The target is immunity protein 8 of a polymorphic toxin system from unclassified Frondihabitans.

Target sequence: MTSQWTVQRFFDEIVPSAVLPAIATLLTPSERASVRIRIVDWEGADVSGETPIGENELMLEVTVLGEACGQYLFAPESVEEFERRFYNGLQDFISESTFGWGQLRGPVLPLSLDES

Starting antibody Fv, numbered sequentially along each chain: VH: EVKLHQSGAELVNPGASVKISCKAPGYPFTIFYIEWVKQRPGHGLEWIGEIDLKYGETNYNEKFKDKATFTADTSSNTAYMQLSSLTSDDSAVYYCAKDNYKYWGQGTTVTVSS VL: DIELTQSPSSMYASLGERVTITCKASQDIGKDLNWFQQKPGKSPKTLIYHASLLKDGVPSRFSGSGSGQDYSLIISSLEFEDMGIYYCLQTYSFPLTFGGGTKLELK

A model of the two together, with the target as the first chain:
């Protein structure tokens, strides 16, 4: 993602293409049914949809069964880099959560995309 | 306080359709599923399916795939379930629920007349 | 489909008695199990989610336990208002399925 992305555009395009698939892969129906997604600043306050990604230290906050994790929204960062970082971060969060303690769920994504 | 408000009772003819609504509180960048459940008198509870109120993603119980159709109106935070080709077996109380069933609607009674 | 078998299907109990209702799943469901109470003419009321988490406002005499395939709802000291039908629901995998219910009656 570049500084040309806004919060609204991220929510409309990246959340359904990258965030929701990771949630569907890693969470059970009950856990997924409890999910709350917020895009907030670093203090946890709501932000406007016009806010550019990379300003105000924006976070994607994901709450599952009342437990929350947050992932910074970097600029620049490619959509593909974000997808992998989010998936891995959610996987780690689940393993440390009360509901998923010690579980390694879903396929383990490679750290790189078949490069040398 | 989370409250789910369902539309009122329906008395309908066999072969007709009915559309039940479930209105939820506002969802600023918060999404997820409204669950639909059927309860017939003397029978247990059956999961019909669910719909995502923001993006309209659906999951249906195969048993109800040809009976129920879910839609959503994001601007009013309202989920809809349409039941088609009604028969007496469709006479039931229908519930919506959210947040892993922590909150339930009050129920909508559908009665299919003879 | 995951089957949930509740036991007993009905029971009688006295005020102040400890009541245990069980729900057995046909496979491991990872604690993705909810417990509900339903009184005649009312919508279900959620008591327990994720096997053991008490919903806010539910009396502390209710508790849930279990893992894998075996789950229990416990009422530590039965009160008159606890009469009704109790259901379990697995939310581990589609299709979501309910137990057949346990009718709790005052002796």
């Amino acid at each position: 993602m570049t500084s040309q992305w806004t919060v609204q555009r991220f929510f409309d395009e990246i959340v359904p293409s990258a965030v929701l698939p990771a949630i569907a892969t890693l969470l059970t129906p009950s856990e997924r049914a409890s999910v709350r997604i917020r895009i907030v600043d670093w203090e946890g306050a709501d932000v406007s949809g016009e806010t550019p990604i990379g300003e105000n230290e924006l976070m994607l906050e994901v709450t599952v069964l009342g437990e929350a994790c947050g992932q910074y929204l970097f600029a620049p960062e490619s959509v593909e880099e974000f997808e992998r970082r989010f998936y891995n971060g959610l996987q780690d969060f689940i393993s440390e959560s009360t509901f998923g303690w010690g579980q390694l769920r879903g396929p383990v994504l490679p750290l790189s995309l078949d490069e040398s | 306080e989370v409250k789910l408000h369902q539309s009122g009772a329906e008395l309908v003819n066999p072969g007709a359709s009915v559309k039940i609504s479930c209105k939820a509180p506002g969802y600023p960048f918060t999404i997820f599923y409204i669950e639909w459940v059927k309860q017939r008198p003397g029978h247990g509870l059956e999961w019909i399916g669910e719909i995502d109120l923001k993006y309209g993603e659906t999951n249906y119980n195969e048993k109800f795939k040809d009976k129920a159709t879910f839609t959503a109106d994001t601007s009013s935070n309202t989920a809809y379930m349409q039941l088609s080709s009604l028969t007496s077996d469709d006479s039931a109380v229908y519930y919506c629920a959210k947040d892993n069933y922590k909150y339930w609607g009050q129920g909508t009674t559908v009665t299919v007349s003879s | 489909d995951i089957e949930l078998t509740q036991s007993p299907s009905s029971m009688y109990a006295s005020l102040g008695e400890r009541v245990t209702i069980t729900c057995k799943a046909s496979q491991d469901i990872g604690k993705d199990l909810n417990w509900f109470q339903q009184k005649p003419g009312k919508s279900p009321k959620t008591l327990i989610y994720h096997a053991s988490l008490l919903k806010d406002g539910v009396p502390s005499r209710f508790s849930g336990s279990g893992s894998g395939q075996d789950y229990s709802l416990i009422i530590s000291s039965l009160e008159f208002e606890d009469m009704g039908i109790y259901y379990c629901l697995q939310t581990y995998s589609f299709p979501l399925t309910f137990g057949g219910g346990t009718k709790l009656e005052l002796k």

All structures and binding effects described here come from computational prediction, with none measured at the bench.

The first variant changes heavy-chain I to V at position 31, light-chain H to G at 50 and light-chain Y to N at 92. The original residues rest against target F11 and I37, F99, and T28, respectively. Predicted binding is weaker, and no reliable pose emerges. Every replacement is smaller, so lost packing is a plausible cause.

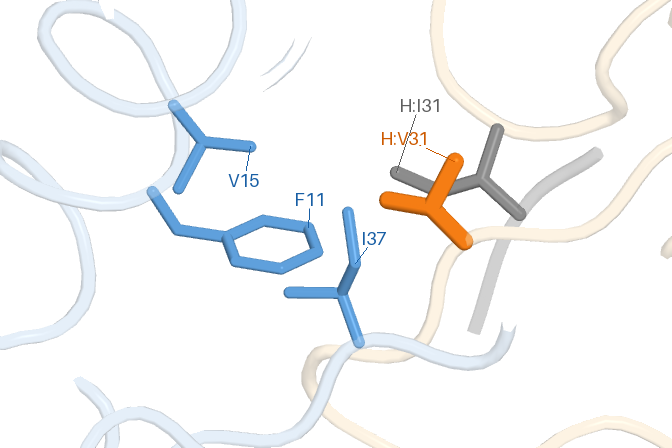
Heavy-chain I31V is shown with target F11, V15 and I37, with the old side chain gray, the new one orange and target residues blue. The close-ups each come from a single predicted structure, whose polar contacts are dashed; only those that persist from model to model count as bonds in the text.

Next come heavy-chain F to T at position 32, Y to N at 33 and D to Y at 99. Y33 packs and hydrogen-bonds against target R32, while F32 and D99 graze target V35 and A33. Predicted affinity decreases sharply. The placement is uncertain, but removing the ring beside the arginine may contribute.

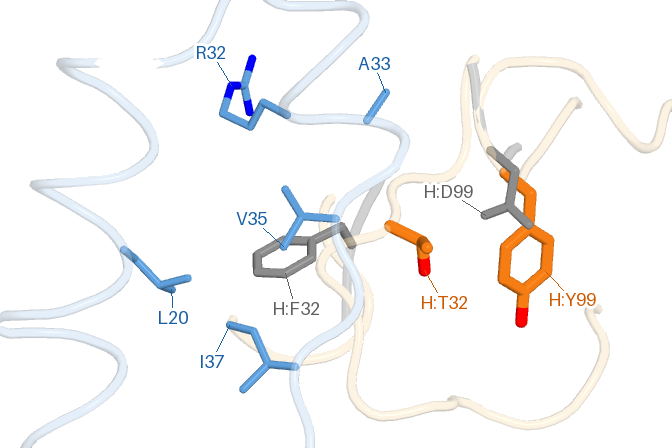
Heavy-chain D99Y and F32T are overlaid on the parent's pose near target R32, A33 and V35.

Heavy-chain T to I at position 30, a residue touching target R36, is paired with light-chain D to H at 32 and T to V at 91. Light-chain D32 hydrogen-bonds to target T28 and S30, and T91 to S30. This is computed to be unfavorable. No dependable pose results, though valine clearly lacks threonine's hydroxyl for bonding to S30.

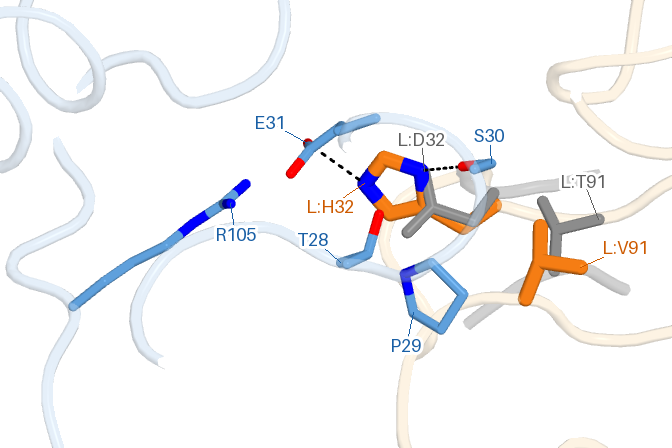
Light-chain D32H and T91V appear beside target T28, S30 and E31.

Two heavy-chain asparagines change: N to M at position 59, which brushes target R32, and N to S at 100, which sits against target S30. The pair is expected to reduce affinity. The complex is poorly defined, but serine may be too short to replace the amide at S30.

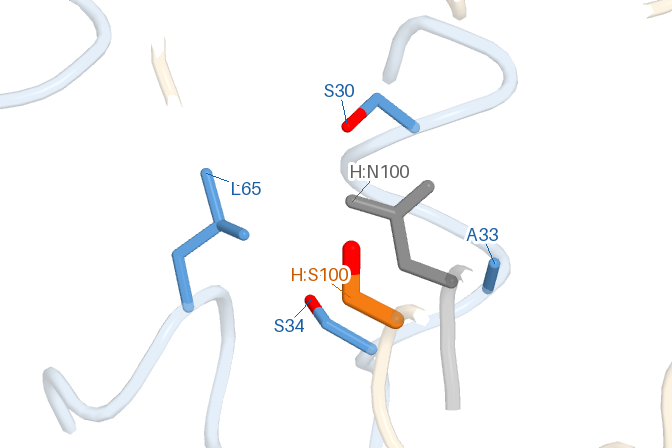
Heavy-chain N100S is shown near target S30 and A33.

Another variant takes heavy-chain I to M at position 31, heavy-chain D to N at 52 and light-chain T to S at 91. I31 lies against target F11 and I37, D52 has no stable partner, and T91 hydrogen-bonds to target S30. Predicted binding is much stronger, and this becomes the parent. M31 keeps I37 and trades F11 for L20, heavy-chain Y55 now packs against F11, and heavy-chain N100 gains a hydrogen bond to S30. S91 retains only its backbone bond, and N52 remains unengaged. Flexible, unbranched methionine may fit the hydrophobic patch better, although the three effects cannot be separated.

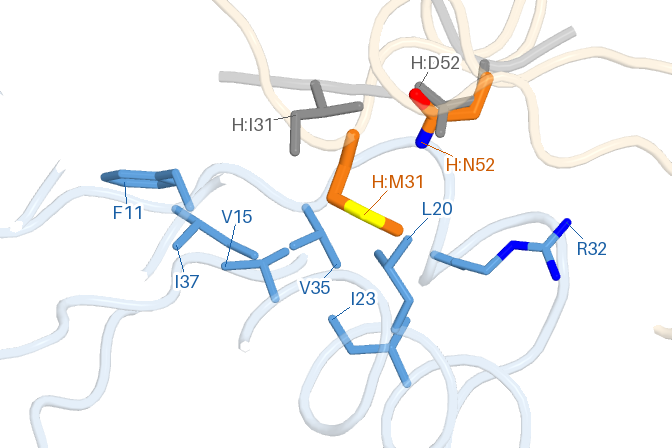
Heavy-chain I31M and D52N are shown with target F11, L20 and I37.

In the light chain, S to I at position 91 joins Y to N at 92 and L to I at 96. S91 holds target S30, Y92 skims T28 and P29, and L96 skims P29. Predicted affinity decreases. I91 keeps the backbone bond and adds packing on P29, but N92 loses T28 and I96 loses P29. A branched residue at 91 may sit less comfortably, or those light contacts may matter.

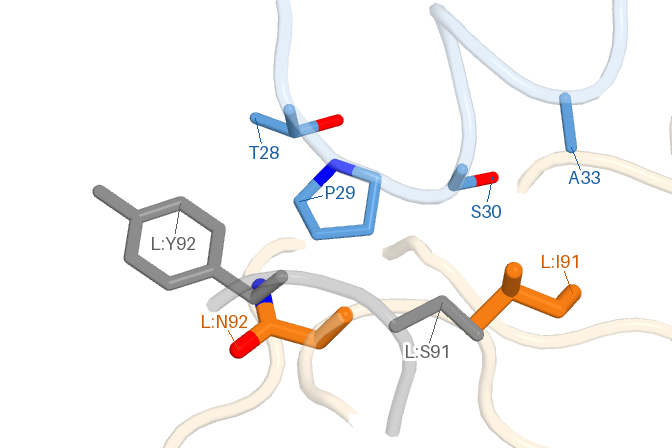
Light-chain S91I and Y92N appear alongside target T28, P29 and S30.

Heavy-chain M to I at position 31 comes with light-chain D to G at 32. The methionine contacts target L20 and I37, and the aspartate bonds to target T28 and leans on S30. The combination is predicted to diminish binding greatly. I31 contacts F11, V15 and I37, even forming a backbone bond to I37, but misses L20, while G32 touches nothing consistently. Losing either the L20 packing or the polar anchor could be responsible.

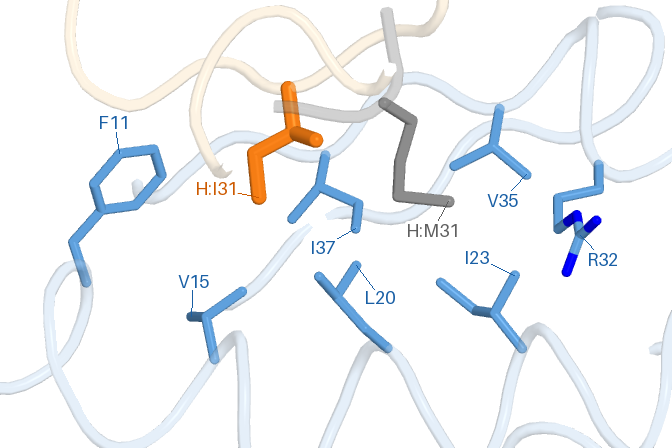
Heavy-chain M31I is shown among target F11, V15, L20 and I37.

The next mutations are heavy-chain Y to H at position 33, which packs against target R32, and light-chain S to T at 93, which grazes target P29. Predicted binding is weaker. H33 bonds to the R32 backbone in place of that packing, and T93 still only grazes. At target S30, light-chain D32 gains a hydrogen bond while heavy-chain N100 loses one. The larger tyrosine ring probably supports the arginine better.

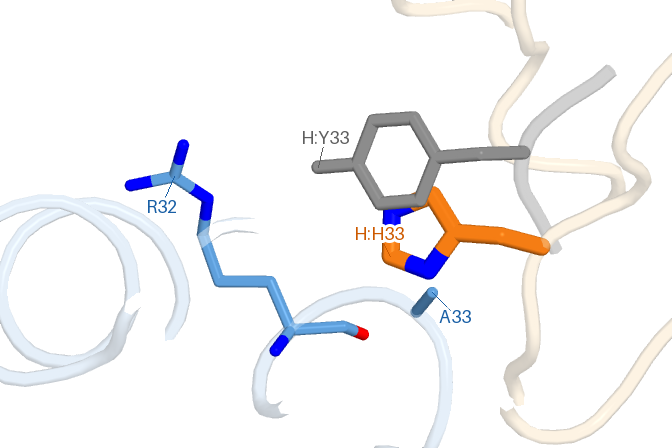
Heavy-chain Y33H is shown next to target R32 and A33.

Heavy-chain Y to F at position 101 and light-chain Y to L at framework position 49 replace tyrosines with no persistent target contact in the parent. Predicted affinity increases, and both are carried forward. Neither new residue engages the target, though light-chain D32 gains a bond to target S30 and heavy-chain Y55 loses its packing on F11. The benefit may be indirect, perhaps through loop positioning.

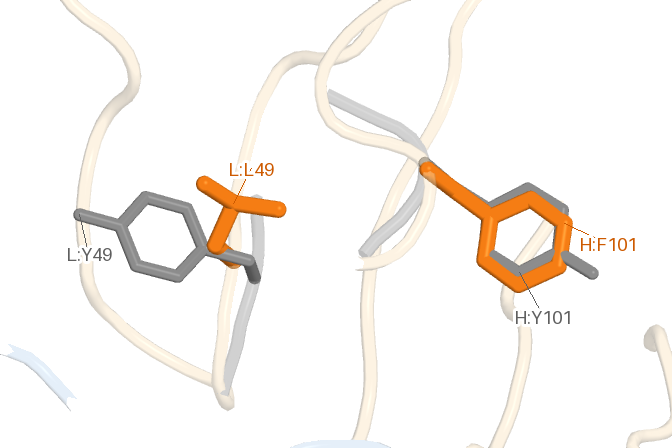
Light-chain Y49L and heavy-chain Y101F are shown, with no target residue near enough to draw.

Heavy-chain F to W at position 29 and Y to I at 55 accompany light-chain F to W at 94. F29 currently has no steady partner, Y55 bonds to the target's F11 backbone and covers V15, P16 and L20, and F94 rests on target P29. These mutations are computed to be strongly unfavorable. The pose shifts, with W29 spreading across target V7, Q8, F11, I39 and V47 through G49, and W94 reaching R32. However, I55 lacks the F11 bond, heavy-chain E50 loses its salt bridge to R32, and light-chain Y92 leaves T28. The broad new contact apparently cannot compensate for those anchors.

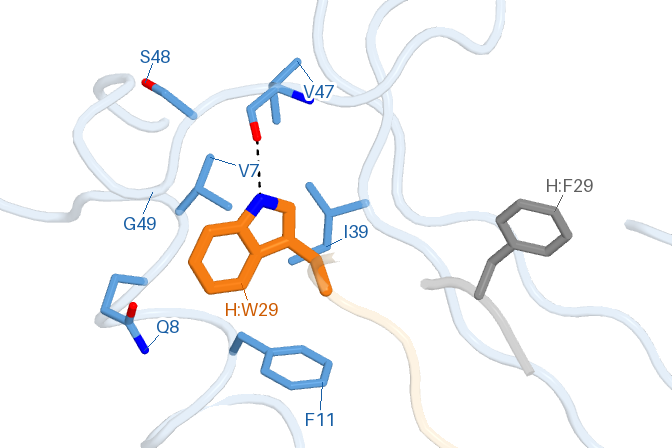
Heavy-chain F29W is shown near target V7, F11, I39 and V47, with the old binder overlaid on the new pose.

Then come heavy-chain F to D at position 32, which has no lasting contact, and light-chain S to W at 93, which just brushes target P29. The pair is predicted to boost binding and enters the parent. The new residues engage the target no more than the old ones did, but heavy-chain T30 gains target F11 and M31 gains I23. The first heavy-chain loop may settle better into the hydrophobic patch.

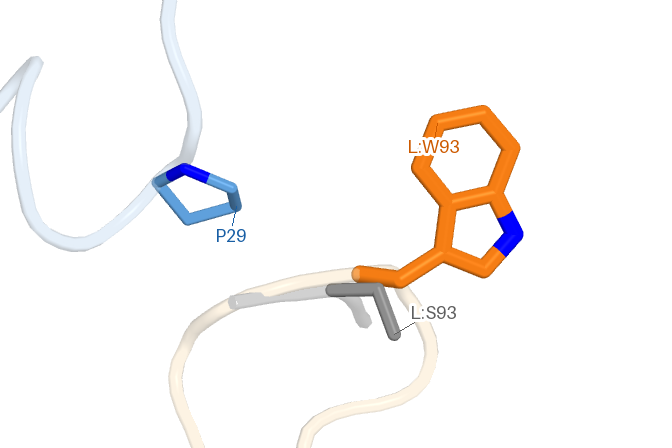
Light-chain S93W appears beside target P29.

Three heavy-chain mutations follow: M to I at position 31, D to G at 99 and N to K at 100. M31 packs against target L20, I23 and V35, D99 skims A33, and N100 bonds to S30. Predicted binding is far weaker, with no trustworthy pose. Disturbing the hydrophobic patch and the S30 contact together is a likely cause.

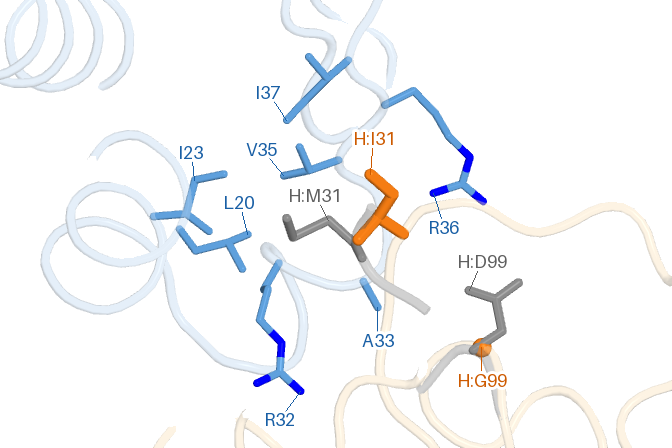
Heavy-chain M31I and D99G are overlaid on the parent's pose near target L20, I23, A33 and V35.

Heavy-chain E to K at position 50 is combined with light-chain H to F at 50 and Y to N at 92. E50 forms a salt bridge with target R32, H50 grazes S30 and L65, and Y92 lies against T28. This is expected to reduce affinity severely. The binder cannot be placed with confidence, but a lysine facing R32 would presumably turn attraction into repulsion.

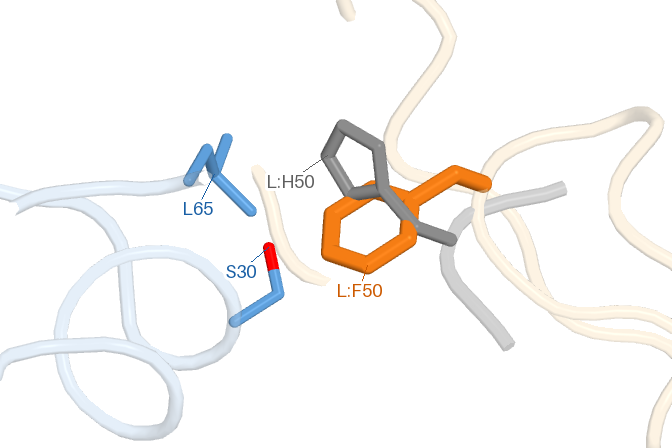
Light-chain H50F is shown with target S30 and L65.

Heavy-chain F to I at position 29, now touching target R36, comes with light-chain H to N at 50, at the fringe of target S30 and L65. Predicted affinity is essentially unchanged, and the parent stays. I29 loses contact, while N50 hydrogen-bonds to S30. Heavy-chain T30 exchanges target F11 for I37, and M31 picks up R32. The gains and losses may simply cancel.

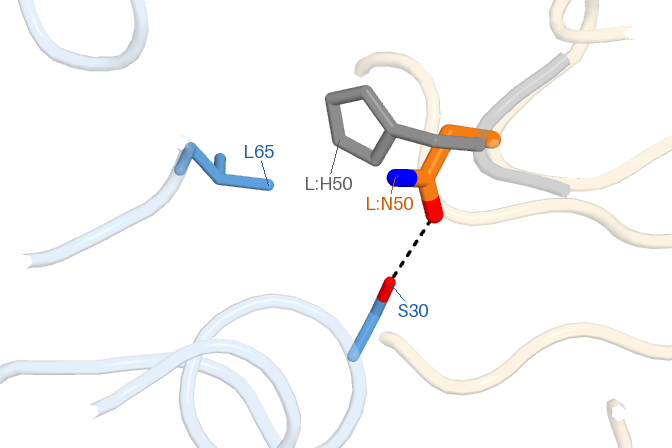
Light-chain H50N is shown with target S30 and L65.

Charges enter the heavy chain with Y to D at position 33, Y to K at 55 and N to D at 59. Y33 packs on target R32, N59 brushes it, and Y55 spans target F11, V15, P16 and L20. Predicted affinity decreases steeply, and the pose is unresolved. Extra acid near R32 evidently does not make up for both rings, and lysine is probably a poor match for the nonpolar patch.

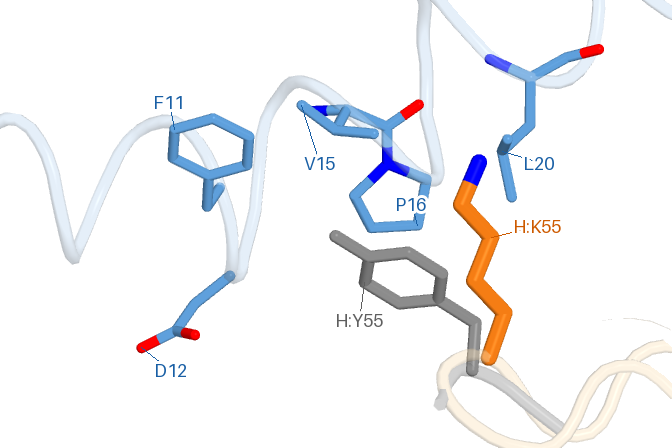
Heavy-chain Y55K is overlaid on the parent's pose near target F11, V15, P16 and L20.

Heavy-chain Y to E at position 55 joins light-chain S to T at 91 and Y to G at 92. Y55 covers that same patch, S91 contacts target P29 and S30, and Y92 rests on T28. Predicted binding is much weaker. No convincing pose is found, but glutamate against hydrophobic residues and a missing ring at T28 are both plausible liabilities.

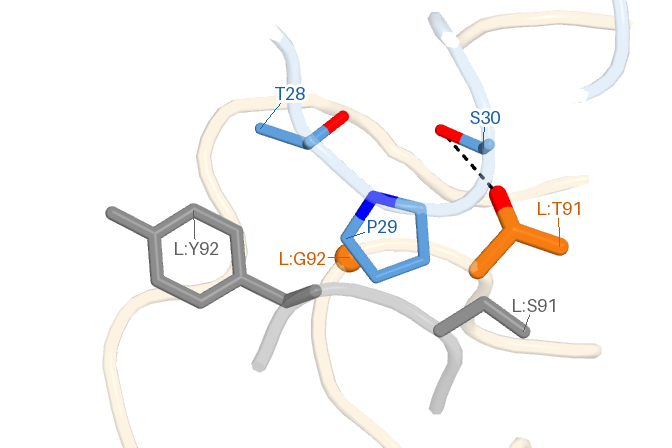
Light-chain S91T and Y92G appear near target T28, P29 and S30.

The best design is therefore the standing parent, with a confidently modelled interface and far stronger predicted binding than the start. Its heavy chain carries I to M at position 31, F to D at 32, D to N at 52 and Y to F at 101. Its light chain carries Y to L at 49, T to S at 91 and S to W at 93.

Final sequence: VH: EVKLHQSGAELVNPGASVKISCKAPGYPFTMDYIEWVKQRPGHGLEWIGEINLKYGETNYNEKFKDKATFTADTSSNTAYMQLSSLTSDDSAVYYCAKDNFKYWGQGTTVTVSS VL: DIELTQSPSSMYASLGERVTITCKASQDIGKDLNWFQQKPGKSPKTLILHASLLKDGVPSRFSGSGSGQDYSLIISSLEFEDMGIYYCLQSYWFPLTFGGGTKLELK

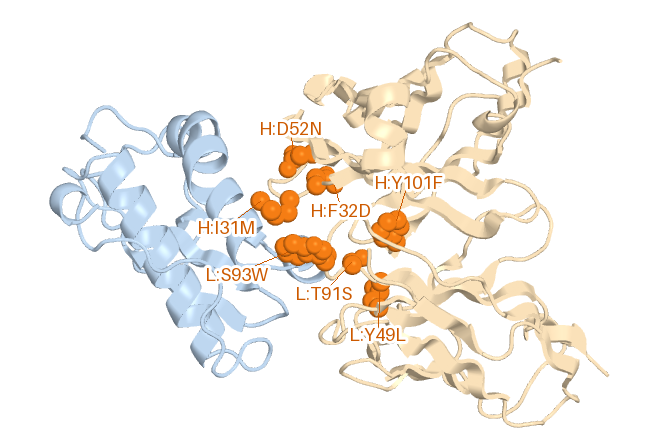
The final complex shows the target in pale blue, the binder in pale orange and side chains that differ from the start as orange spheres.

Mutations always came in groups, so individual preferences remain inferences, but the predictions favor covering three target features. The hydrophobic surface from F11 to V35 suits a flexible methionine at heavy-chain 31, against L20, I23 and V35, and a tyrosine at heavy-chain 55, which covers V15, P16 and L20 while bonding to the F11 backbone. Target R32 wants the heavy-chain Y33 ring alongside it and salt bridges from heavy-chain E35 and E50. Target T28 through S30 favors hydrogen bonds from heavy-chain N100 and light-chain D32, the latter despite nearby target E31. It also suits a small serine at light-chain 91 and packing from light-chain Y92, F94 and L96.

The predictions disfavor branched residues at heavy-chain 31 or light-chain 91, charge at heavy-chain 55, positive charge facing R32, and loss of the tyrosines at heavy-chain 33 and 55 or light-chain 92. They favor keeping these anchors and varying the residues around them, without trading an anchor for a broader contact elsewhere.